Side chains and backbone in a minibinder interface with a DUF4249 family protein

A protein surface built mostly of β-strands poses a particular chemical problem. Its side chains mix oily groups with polar and charged ones, and a partner must cover the former without cutting the latter off from water or hydrogen bonds. The site considered here is such a surface, on a DUF4249 family protein from Bacteroidia, and the partner is a 63-residue minibinder. Nothing has been tested at the bench, and all structures and effects on binding are computed.

The target sequence is: MMIKTLKLFLLTTLIFITGCNGDVFVDDFLPGGHEEITISENDNIKEINFKSDNWNLYNVVCEKDYLFANAYTLDGELTHLPFDEKELGTVHYTSDYIDFYVEKVSGNKLKVTLNENLHNENAELLIIVGNEYKQEYIKMVLAPTSKYQIDSVVYDWGKFEIYEGNLKEMENLIVYNKFSSSPVTIKVYPFRKSTHEISFYDPTLTWDKEVFSRLFGIPLPEIIIPDIVDSKPVLNETKVTFGIRNQQLKTDLDKELFVDVTIDGFDNRKISVFNLVRIYTVPYSIYLSNAKTGKHRIFKGVLHSEEPIDYLILKQVLDEN

The starting binder is: KVPVVIGGDDLEDQLKFLEKLIKFQEKKIKKNKDDDDDREKDKKILKLLKEAYKEVEEELEKQ

Backbone model:
């Protein structure tokens, strides 16, 4: 409640402040007057100098994201914005894609340190400063920063499970031959619709290509997944894209294989076409890092594979007339 | 009249294959007691496998 009330108050204050014209020395602090300050990962610290110390940091907002702000004293204890009069401190601003610090280093200096901007384009900040006379706005641009890469994939083989007798109904056909004396033969193609299905289960992730492209860039990374040899997992060269929750791989099954199925004269039959599928699940841990920032992330989930390996075609007595 | 099954043309091989599938399906139904929709589908498949088994068995006895 208190944090939500503070955020609402700051948003309301921002709306009023954006309507104000002030002279809290903002133009005097910027090189070249009206130039935008751009901060990038290769030059990730920018300082803003003020002519006086009679101002305070009110907030920072971003046009791309709602920012969470945690303010700290020089001793590292939680505090509030605006800081108490003449008090120094640091605010950590974060979203799912943005991470930066704004530090009141001295009475007349702010320091901005960029950690991450995972958006694929510039993100604009509005830094709001003021005193009893005026409020001023400093525009700062965060350039996109480096993306993450996958360092390793670790499978928990102790929790590997495999099932090789599962039947999946692919289709059924009804042949009405009750009023003909002639047998009917049809061709059934048991593998024509067969696909090898791969699924990732991690409820902590939003499985959206745009979201993953912010994390990894384009193209999305590939990982090696287990093949099955003699009912056991083996890591060879089978790859899937990490960032796509559900994927289909090609099978080695002959999609043109057919079986002739004959229905006798004076007979109605339902023909059910099944694939025999091999299913495995295995927990994984995917370790990723950003080499420029030194940040690490771990994604843990379960990999599910459903691979057709054979077929079963059944002729059944049709219950209806 | 005999259902078409995989595993070759020998009726004895078809019975062995169907027996294996029936055993797997019975174990699957036991483990999935909590999901009514999946359990009903699995029971329907089990019934189909048992019917196929019986038909192949009867055809083998005619030989």
């Amino acid at each position: 409640m208190m944090i939500k009330t503070l955020k609402l108050f700051l948003l309301t204050t921002l709306i009023f402040i954006t309507g104000c014209n002030g002279d809290v020395f903002v133009d005097d602090f910027l090189p070249g007057g009206h130039e935008e300050i751009t901060i990038s990962e290769n030059d990730n610290i920018k300082e803003i100098n003020f002519k006086s110390d009679n101002w305070n940091l009110y907030n920072v907002v971003c046009e791309k994201d709602y920012l969470f702000a945690n303010a700290y004293t020089l001793d590292g204890e939680l505090t509030h914005l605006p800081f108490d009069e003449k008090e120094l401190g640091t605010v950590h601003y974060t979203s799912d894609y943005i991470d930066f610090y704004v530090e009141k280093v001295s009475g007349n200096k702010l320091k901005v340190t960029l950690n991450e901007n995972l958006h694929n384009e510039n993100a604009e900040l509005l830094i709001i400063v003021g005193n009893e006379y005026k409020q001023e706005y400093i525009k700062m641009v965060l350039a996109p920063t480096s993306k993450y890469q996958i360092d390793s994939v670790v499978y928990d083989w102790g929790k590997f499970e495999i099932y090789e007798g599962n039947l999946k109904e692919m289709e059924n056909l009804i042949v009405y031959n009750k009023f003909s004396s002639s047998p009917v033969t049809i061709k059934v193609y048991p593998f024509r619709k067969s696909t090898h299905e791969i699924s990732f289960y991690d409820p902590t992730l939003t499985w959206d290509k745009e979201v993953f492209s912010r994390l990894f860039g384009i193209p999305l990374p590939e990982i090696i997944i287990p093949d099955i040899v003699d009912s056991k997992p083996v890591l060879n060269e089978t790859k899937v894209t990490f960032g796509i929750r559900n994927q289909q791989l090609k099978t080695d099954l002959d999609k043109e294989l057919f079986v002739d199925v004959t229905i006798d004269g004076f007979d109605n039959r339902k023909i059910s076409v099944f694939n025999l599928v091999r299913i495995y699940t295995v927990p994984y841990s995917i370790y990723l890092s950003n080499a420029k920032t030194g940040k690490h992330r771990i994604f843990k989930g379960v990999l599910h594979s459903e691979e057709p390996i054979d077929y079963l075609i059944l002729k059944q007595v049709l219950d209806e007339n | 009249k005999v259902p078409v099954v995989i595993g070759g043309d020998d009726l004895e091989d078809q019975l062995k294959f169907l027996e294996k599938l029936i055993k797997f399906q019975e174990k699957k139904i036991k483990k999935n007691k909590d999901d009514d929709d999946d359990r009903e589908k699995d029971k329907k498949i089990l019934k189909l496998l048992k019917e196929a088994y019986k038909e192949v068995e009867e055809e083998l006895e005619k030989q």

In the starting model, the binder's Val4, Val5 and Ile6 lie along the target's Ile313, Leu312 and Asp310. From the binder's first helix, Phe17 meets the target's Leu276, while Phe24 covers its Tyr163, Gly165 and Asn166. The second helix contributes Ile45, Leu48 and Leu49. Each step is compared with the baseline, the best design up to that point.

Glutamine in place of Leu49 is predicted to hurt binding. The binder's leucine rests against the target's Leu167, whereas the variant cannot be placed on the target with confidence. A polar amide is probably a poor partner for this hydrocarbon side chain, and the leucine stays.

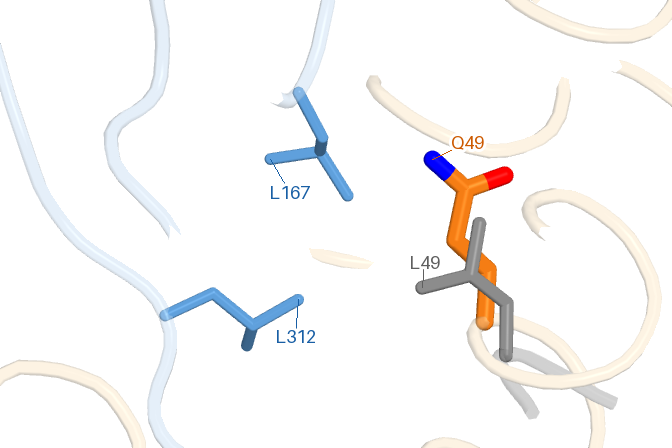
Glutamine in place of Leu49 near the target's Leu167 and Leu312, with the old side chain gray, the new one orange and target residues blue. The close-ups each come from a single predicted structure, whose polar contacts are dashed; the text counts only contacts that most of the models share.

The variant with valine in place of Leu49 is judged a worse binder in the calculation, and it too lacks a reliable bound arrangement. Valine is nonpolar but shorter, which suggests that covering the target's Leu167 takes reach as well as oiliness. The baseline stands.

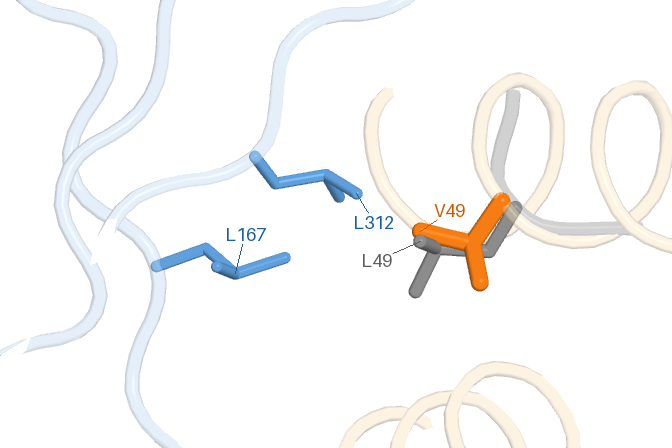
Valine in place of Leu49, laid onto the earlier design's pose, with the target's Leu167 and Leu312.

Incorporating phenylalanine in place of Leu48 is expected to reduce affinity. The leucine, on the second helix, lies against the target's Gln316; with the ring present, the model finds no dependable fit. The space may be too tight for a rigid aromatic group, so leucine is retained.

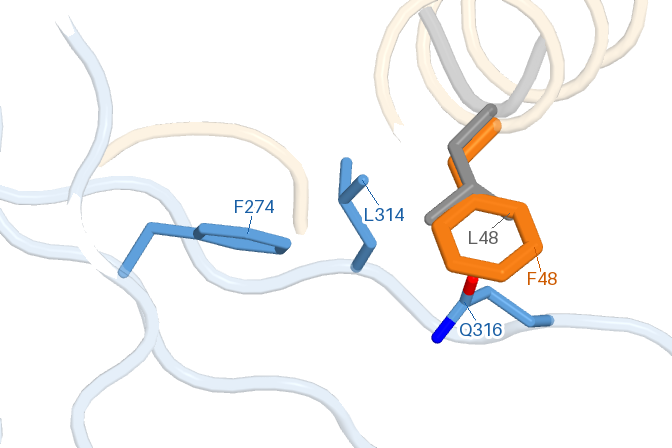
Phenylalanine in place of Leu48, with the target's Phe274, Leu314 and Gln316.

For threonine in place of Ile6, the prediction is improved binding. This loop residue, just past the binder's strand, shifts its contact from the target's Asp310 to Tyr311. A smaller side chain bearing a hydroxyl plausibly suits the neighborhood of an acid better than isoleucine does. Thr6 enters the baseline.

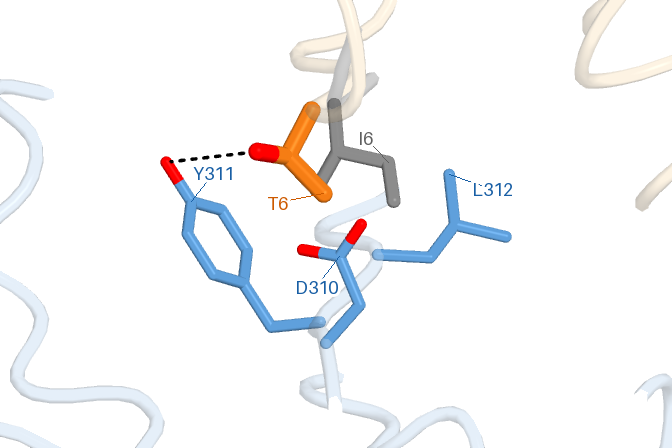
Threonine in place of Ile6, with the target's Asp310, Tyr311 and Leu312.

With glutamate in place of Ala52, the modelled binder associates less readily. The alanine, on the second helix, only grazes the target's Leu314, and the variant has no trustworthy placement. A long, charged group beside that leucine probably costs space or hydration. The change is dropped.

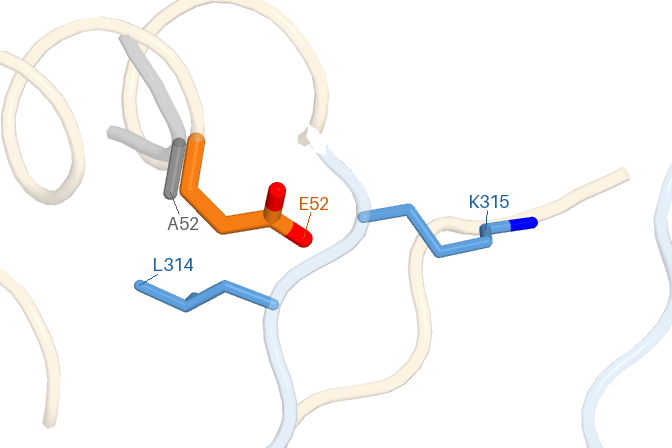
Glutamate in place of Ala52, with the target's Leu314 and Lys315.

With serine installed in place of Ala52, the binder is predicted to be about equivalent. Serine brushes the target's Leu314 as alanine does, so the position appears to tolerate some polarity in a small, uncharged residue. The baseline keeps alanine.

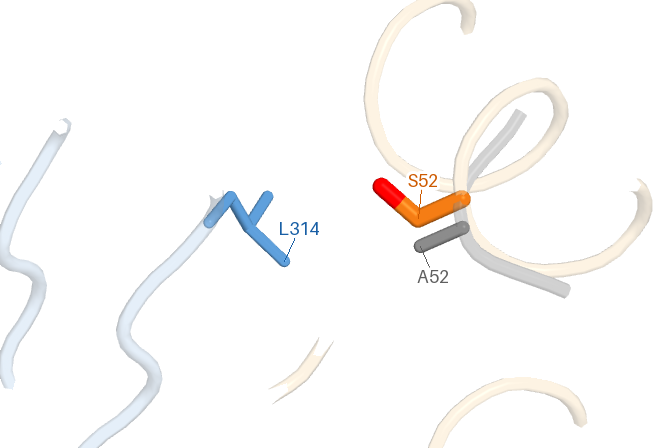
Serine in place of Ala52, with the target's Leu314.

Tyrosine in place of Lys1, together with asparagine in place of Phe24, is computed to hurt binding. At the binder's tip, a faint contact with the target's Asp264 gives way to a firmer one with Lys315. The binder's Val4 also gains the target's Val259, and its Thr6 gains Asp310. Asn24, however, only skims the target's Gly165, where the ring covers both Gly165 and Tyr163. That loss may outweigh the gains, but the two changes cannot be separated, and neither is kept.

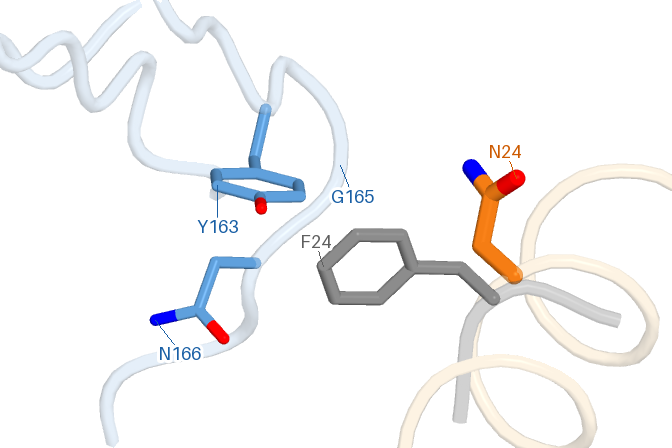
Asparagine in place of Phe24, with the target's Tyr163, Gly165 and Asn166.

The variant with leucine in place of Gly7 and valine in place of Phe24 has worse predicted binding. The glycine sits in a loop, lightly touching the target's Asp310, and the phenylalanine covers its Tyr163 and Gly165; the variant's position is too uncertain to assign contacts. Lost loop flexibility or a poor fit of valine could be responsible. Both changes are discarded.

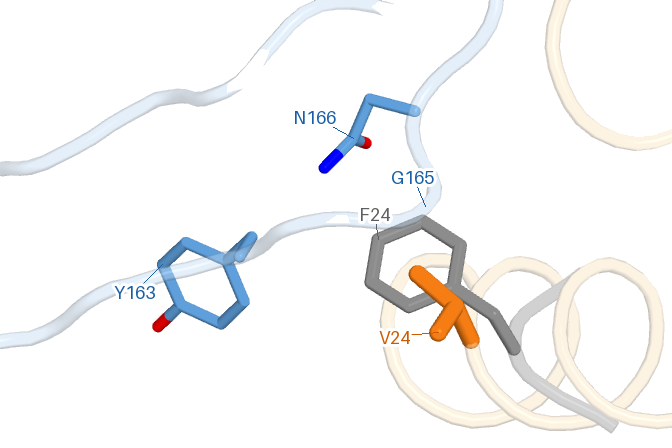
Valine in place of Phe24, with the target's Tyr163, Gly165 and Asn166.

Incorporating leucine in place of Lys1 should leave predicted affinity essentially unaltered. Lysine is in marginal contact with the target's Asp264, and leucine with Asp264 and Lys315. The positive charge evidently contributes little here, and the baseline remains as it is.

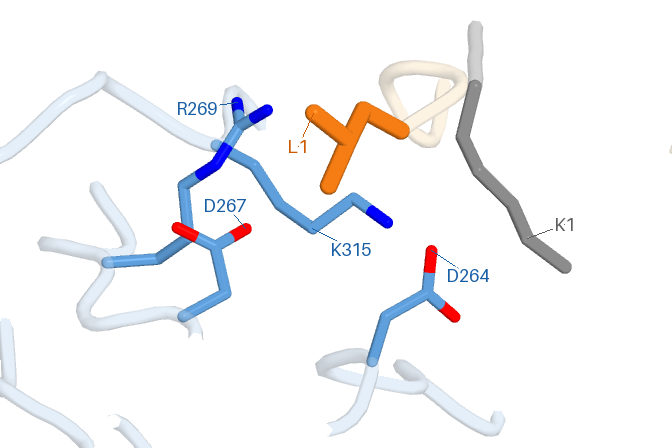
Leucine in place of Lys1, with the target's Asp264, Asp267, Arg269 and Lys315.

For threonine in place of Pro3, the computed result is improved binding. Proline, in the binder's strand, scarcely meets the target's Leu314. Threonine lies against the target's Lys315 and forms a backbone-to-backbone hydrogen bond with it. The binder's Lys1 gains a similar bond to the target's Val317, and its Val2 settles against Leu314 and Gln316. Proline has no amide hydrogen to donate, so replacing it with a strand-favoring residue probably lets the pairing run out to the binder's terminus. Thr3 is carried forward.

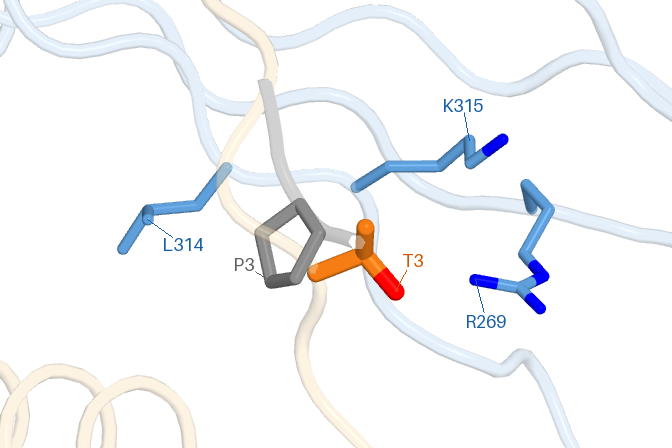
Threonine in place of Pro3, with the target's Arg269, Leu314 and Lys315.

With arginine in place of Lys1 and isoleucine in place of Val2, the binder is expected to associate less readily. Arg1 loses the backbone bond to the target's Val317 and has only glancing contacts with Arg269 and residues 315 to 317. Ile2 keeps the target's Leu314 but loses Gln316, and the binder's Lys31 loses a hydrogen bond to the target's Tyr163. The end of the paired strand seems to loosen, through either change or both. Neither is adopted.

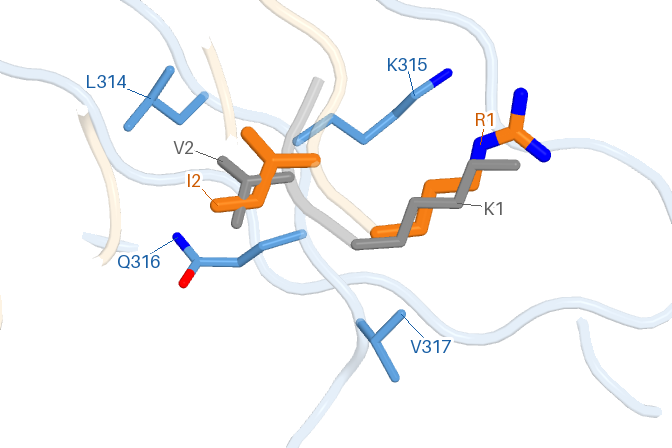
Arginine in place of Lys1 and isoleucine in place of Val2, with the target's Leu314, Lys315, Gln316 and Val317.

With isoleucine in place of Val2 and valine in place of Leu49, the binder is predicted to be inferior. Ile2 preserves the contacts with the target's Leu314 and Gln316, but Val49 hardly reaches its Leu167, and the binder's Val5 loses the target's Val261. Since Val49 also fares worse alone, it could account for the result, leaving the effect of Ile2 unresolved. The baseline holds.

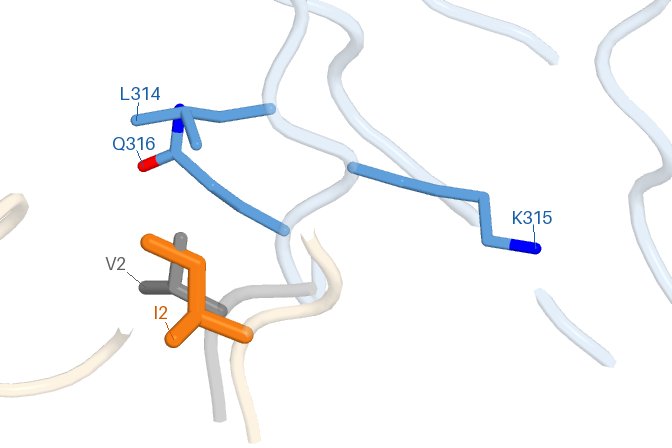
Isoleucine in place of Val2, with the target's Leu314, Lys315 and Gln316.

Proline in place of Val4, together with isoleucine in place of Val5, is predicted to help binding. In the binder's strand, Pro4 remains in slight contact with the target's residues 312 to 314. Ile5, like valine, rests on the target's Val261 and Ile313 and pairs with the Ile313 backbone. Elsewhere, the binder's Thr6 gains a backbone hydrogen bond to the target's Tyr311, and its Leu48 reaches Leu314. Proline may stiffen the strand at a position whose amide is not needed for pairing, and isoleucine may fill its space better, but neither is tested alone. Both join the baseline.

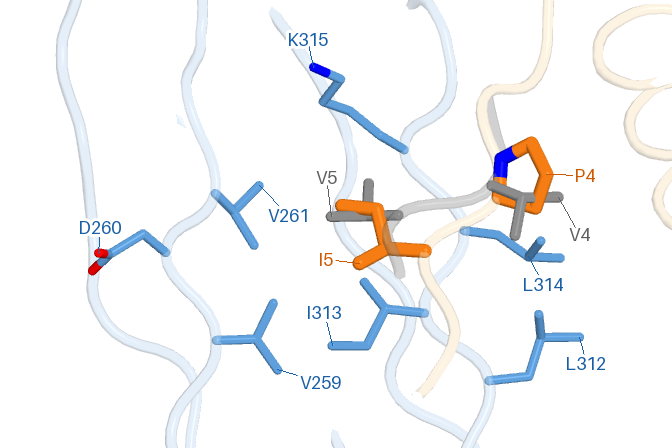
Proline in place of Val4 and isoleucine in place of Val5, with the target's Val259, Asp260, Val261 and Leu312 to Lys315.

The variant with glutamine in place of Thr3 and valine in place of Pro4 is judged far worse in predicted binding. Gln3 keeps its backbone bond and contact with the target's Lys315 and adds another hydrogen bond to it, while Val4 touches the target as lightly as proline. The binder's Lys1 gains a backbone bond to the target's Arg269, and its Leu18 loses Leu312. These contacts do not explain so large a decline. Thr3 and Pro4 stay.

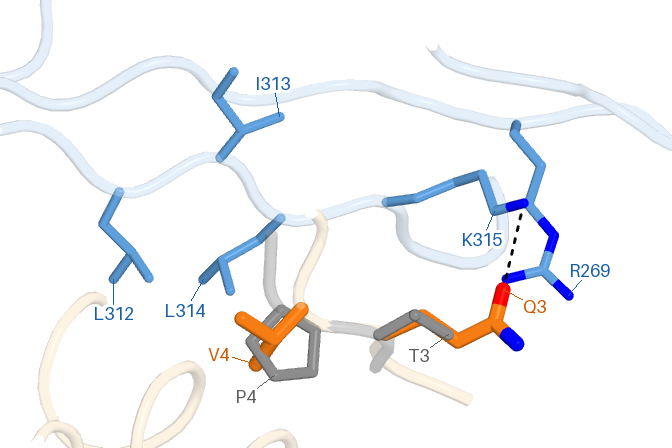
Glutamine in place of Thr3 and valine in place of Pro4, with the target's Arg269 and Leu312 to Lys315.

Incorporating serine in place of Lys1 and glycine in place of Phe24 is expected to leave affinity about the same. Ser1 retains the backbone bond to the target's Val317. Gly24 gives up the ring's cover of the target's Tyr163, Gly165 and Asn166 but makes a backbone hydrogen bond to Tyr163, and the binder's Leu21 gains the target's Leu312. These gains may compensate, so the ring appears dispensable in this setting. The baseline is unchanged.

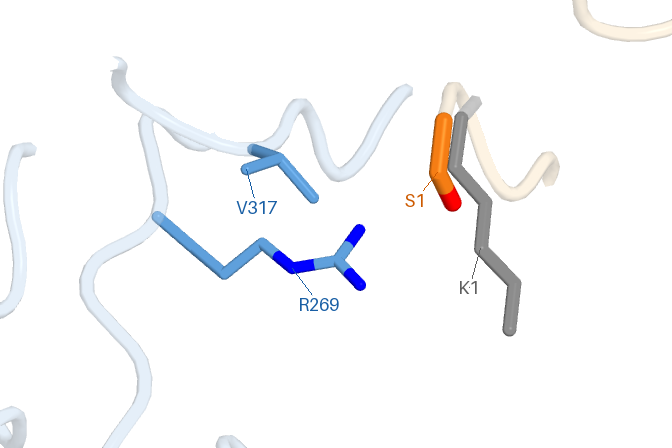
Serine in place of Lys1, with the target's Arg269 and Val317.

The best design overall carries Thr3, Pro4, Ile5 and Thr6. Its interface is modelled with confidence, and its predicted binding is far better than that of the starting design.

Its sequence is: KVTPITGGDDLEDQLKFLEKLIKFQEKKIKKNKDDDDDREKDKKILKLLKEAYKEVEEELEKQ

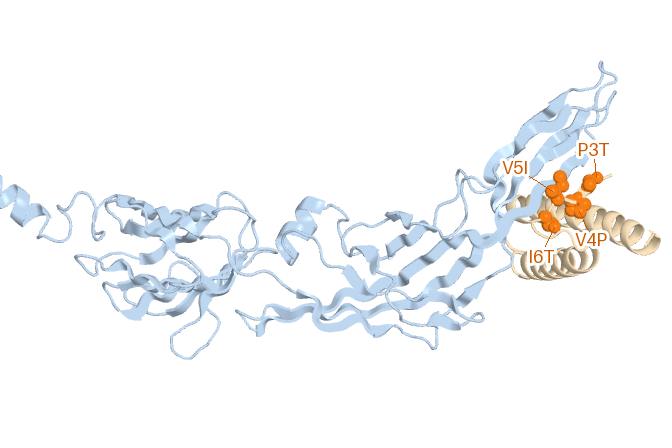
The final complex, with the target pale blue, the binder pale orange and side chains that differ from the start as orange spheres.

The predictions favor a binder that pairs with the target's strand from Tyr311 to Val317. Binder positions 1, 3 and 5 bond through the backbone to Val317, Lys315 and Ile313, and the backbone of positions 6 and 7 bonds to Tyr311. Threonine is preferred to proline at position 3 and to isoleucine at position 6. Pro4 and Ile5 are favored as a pair, Val2 covers the target's Leu314 and Gln316, and position 1 seems not to need a charge.

Nonpolar side chains from the helices complete the modelled interface. The binder's Phe17 and Leu18 meet the target's Leu312, and Leu21 and Leu49 meet its Leu167. Leu48 lies against the target's Leu314 and Gln316, while Phe24 covers the patch around Gly165, though it may be replaceable. The predictions argue against glutamine or valine at binder position 49, phenylalanine at 48 and glutamate at 52, where a small, uncharged residue is favored. They argue most strongly against combining Gln3 with Val4.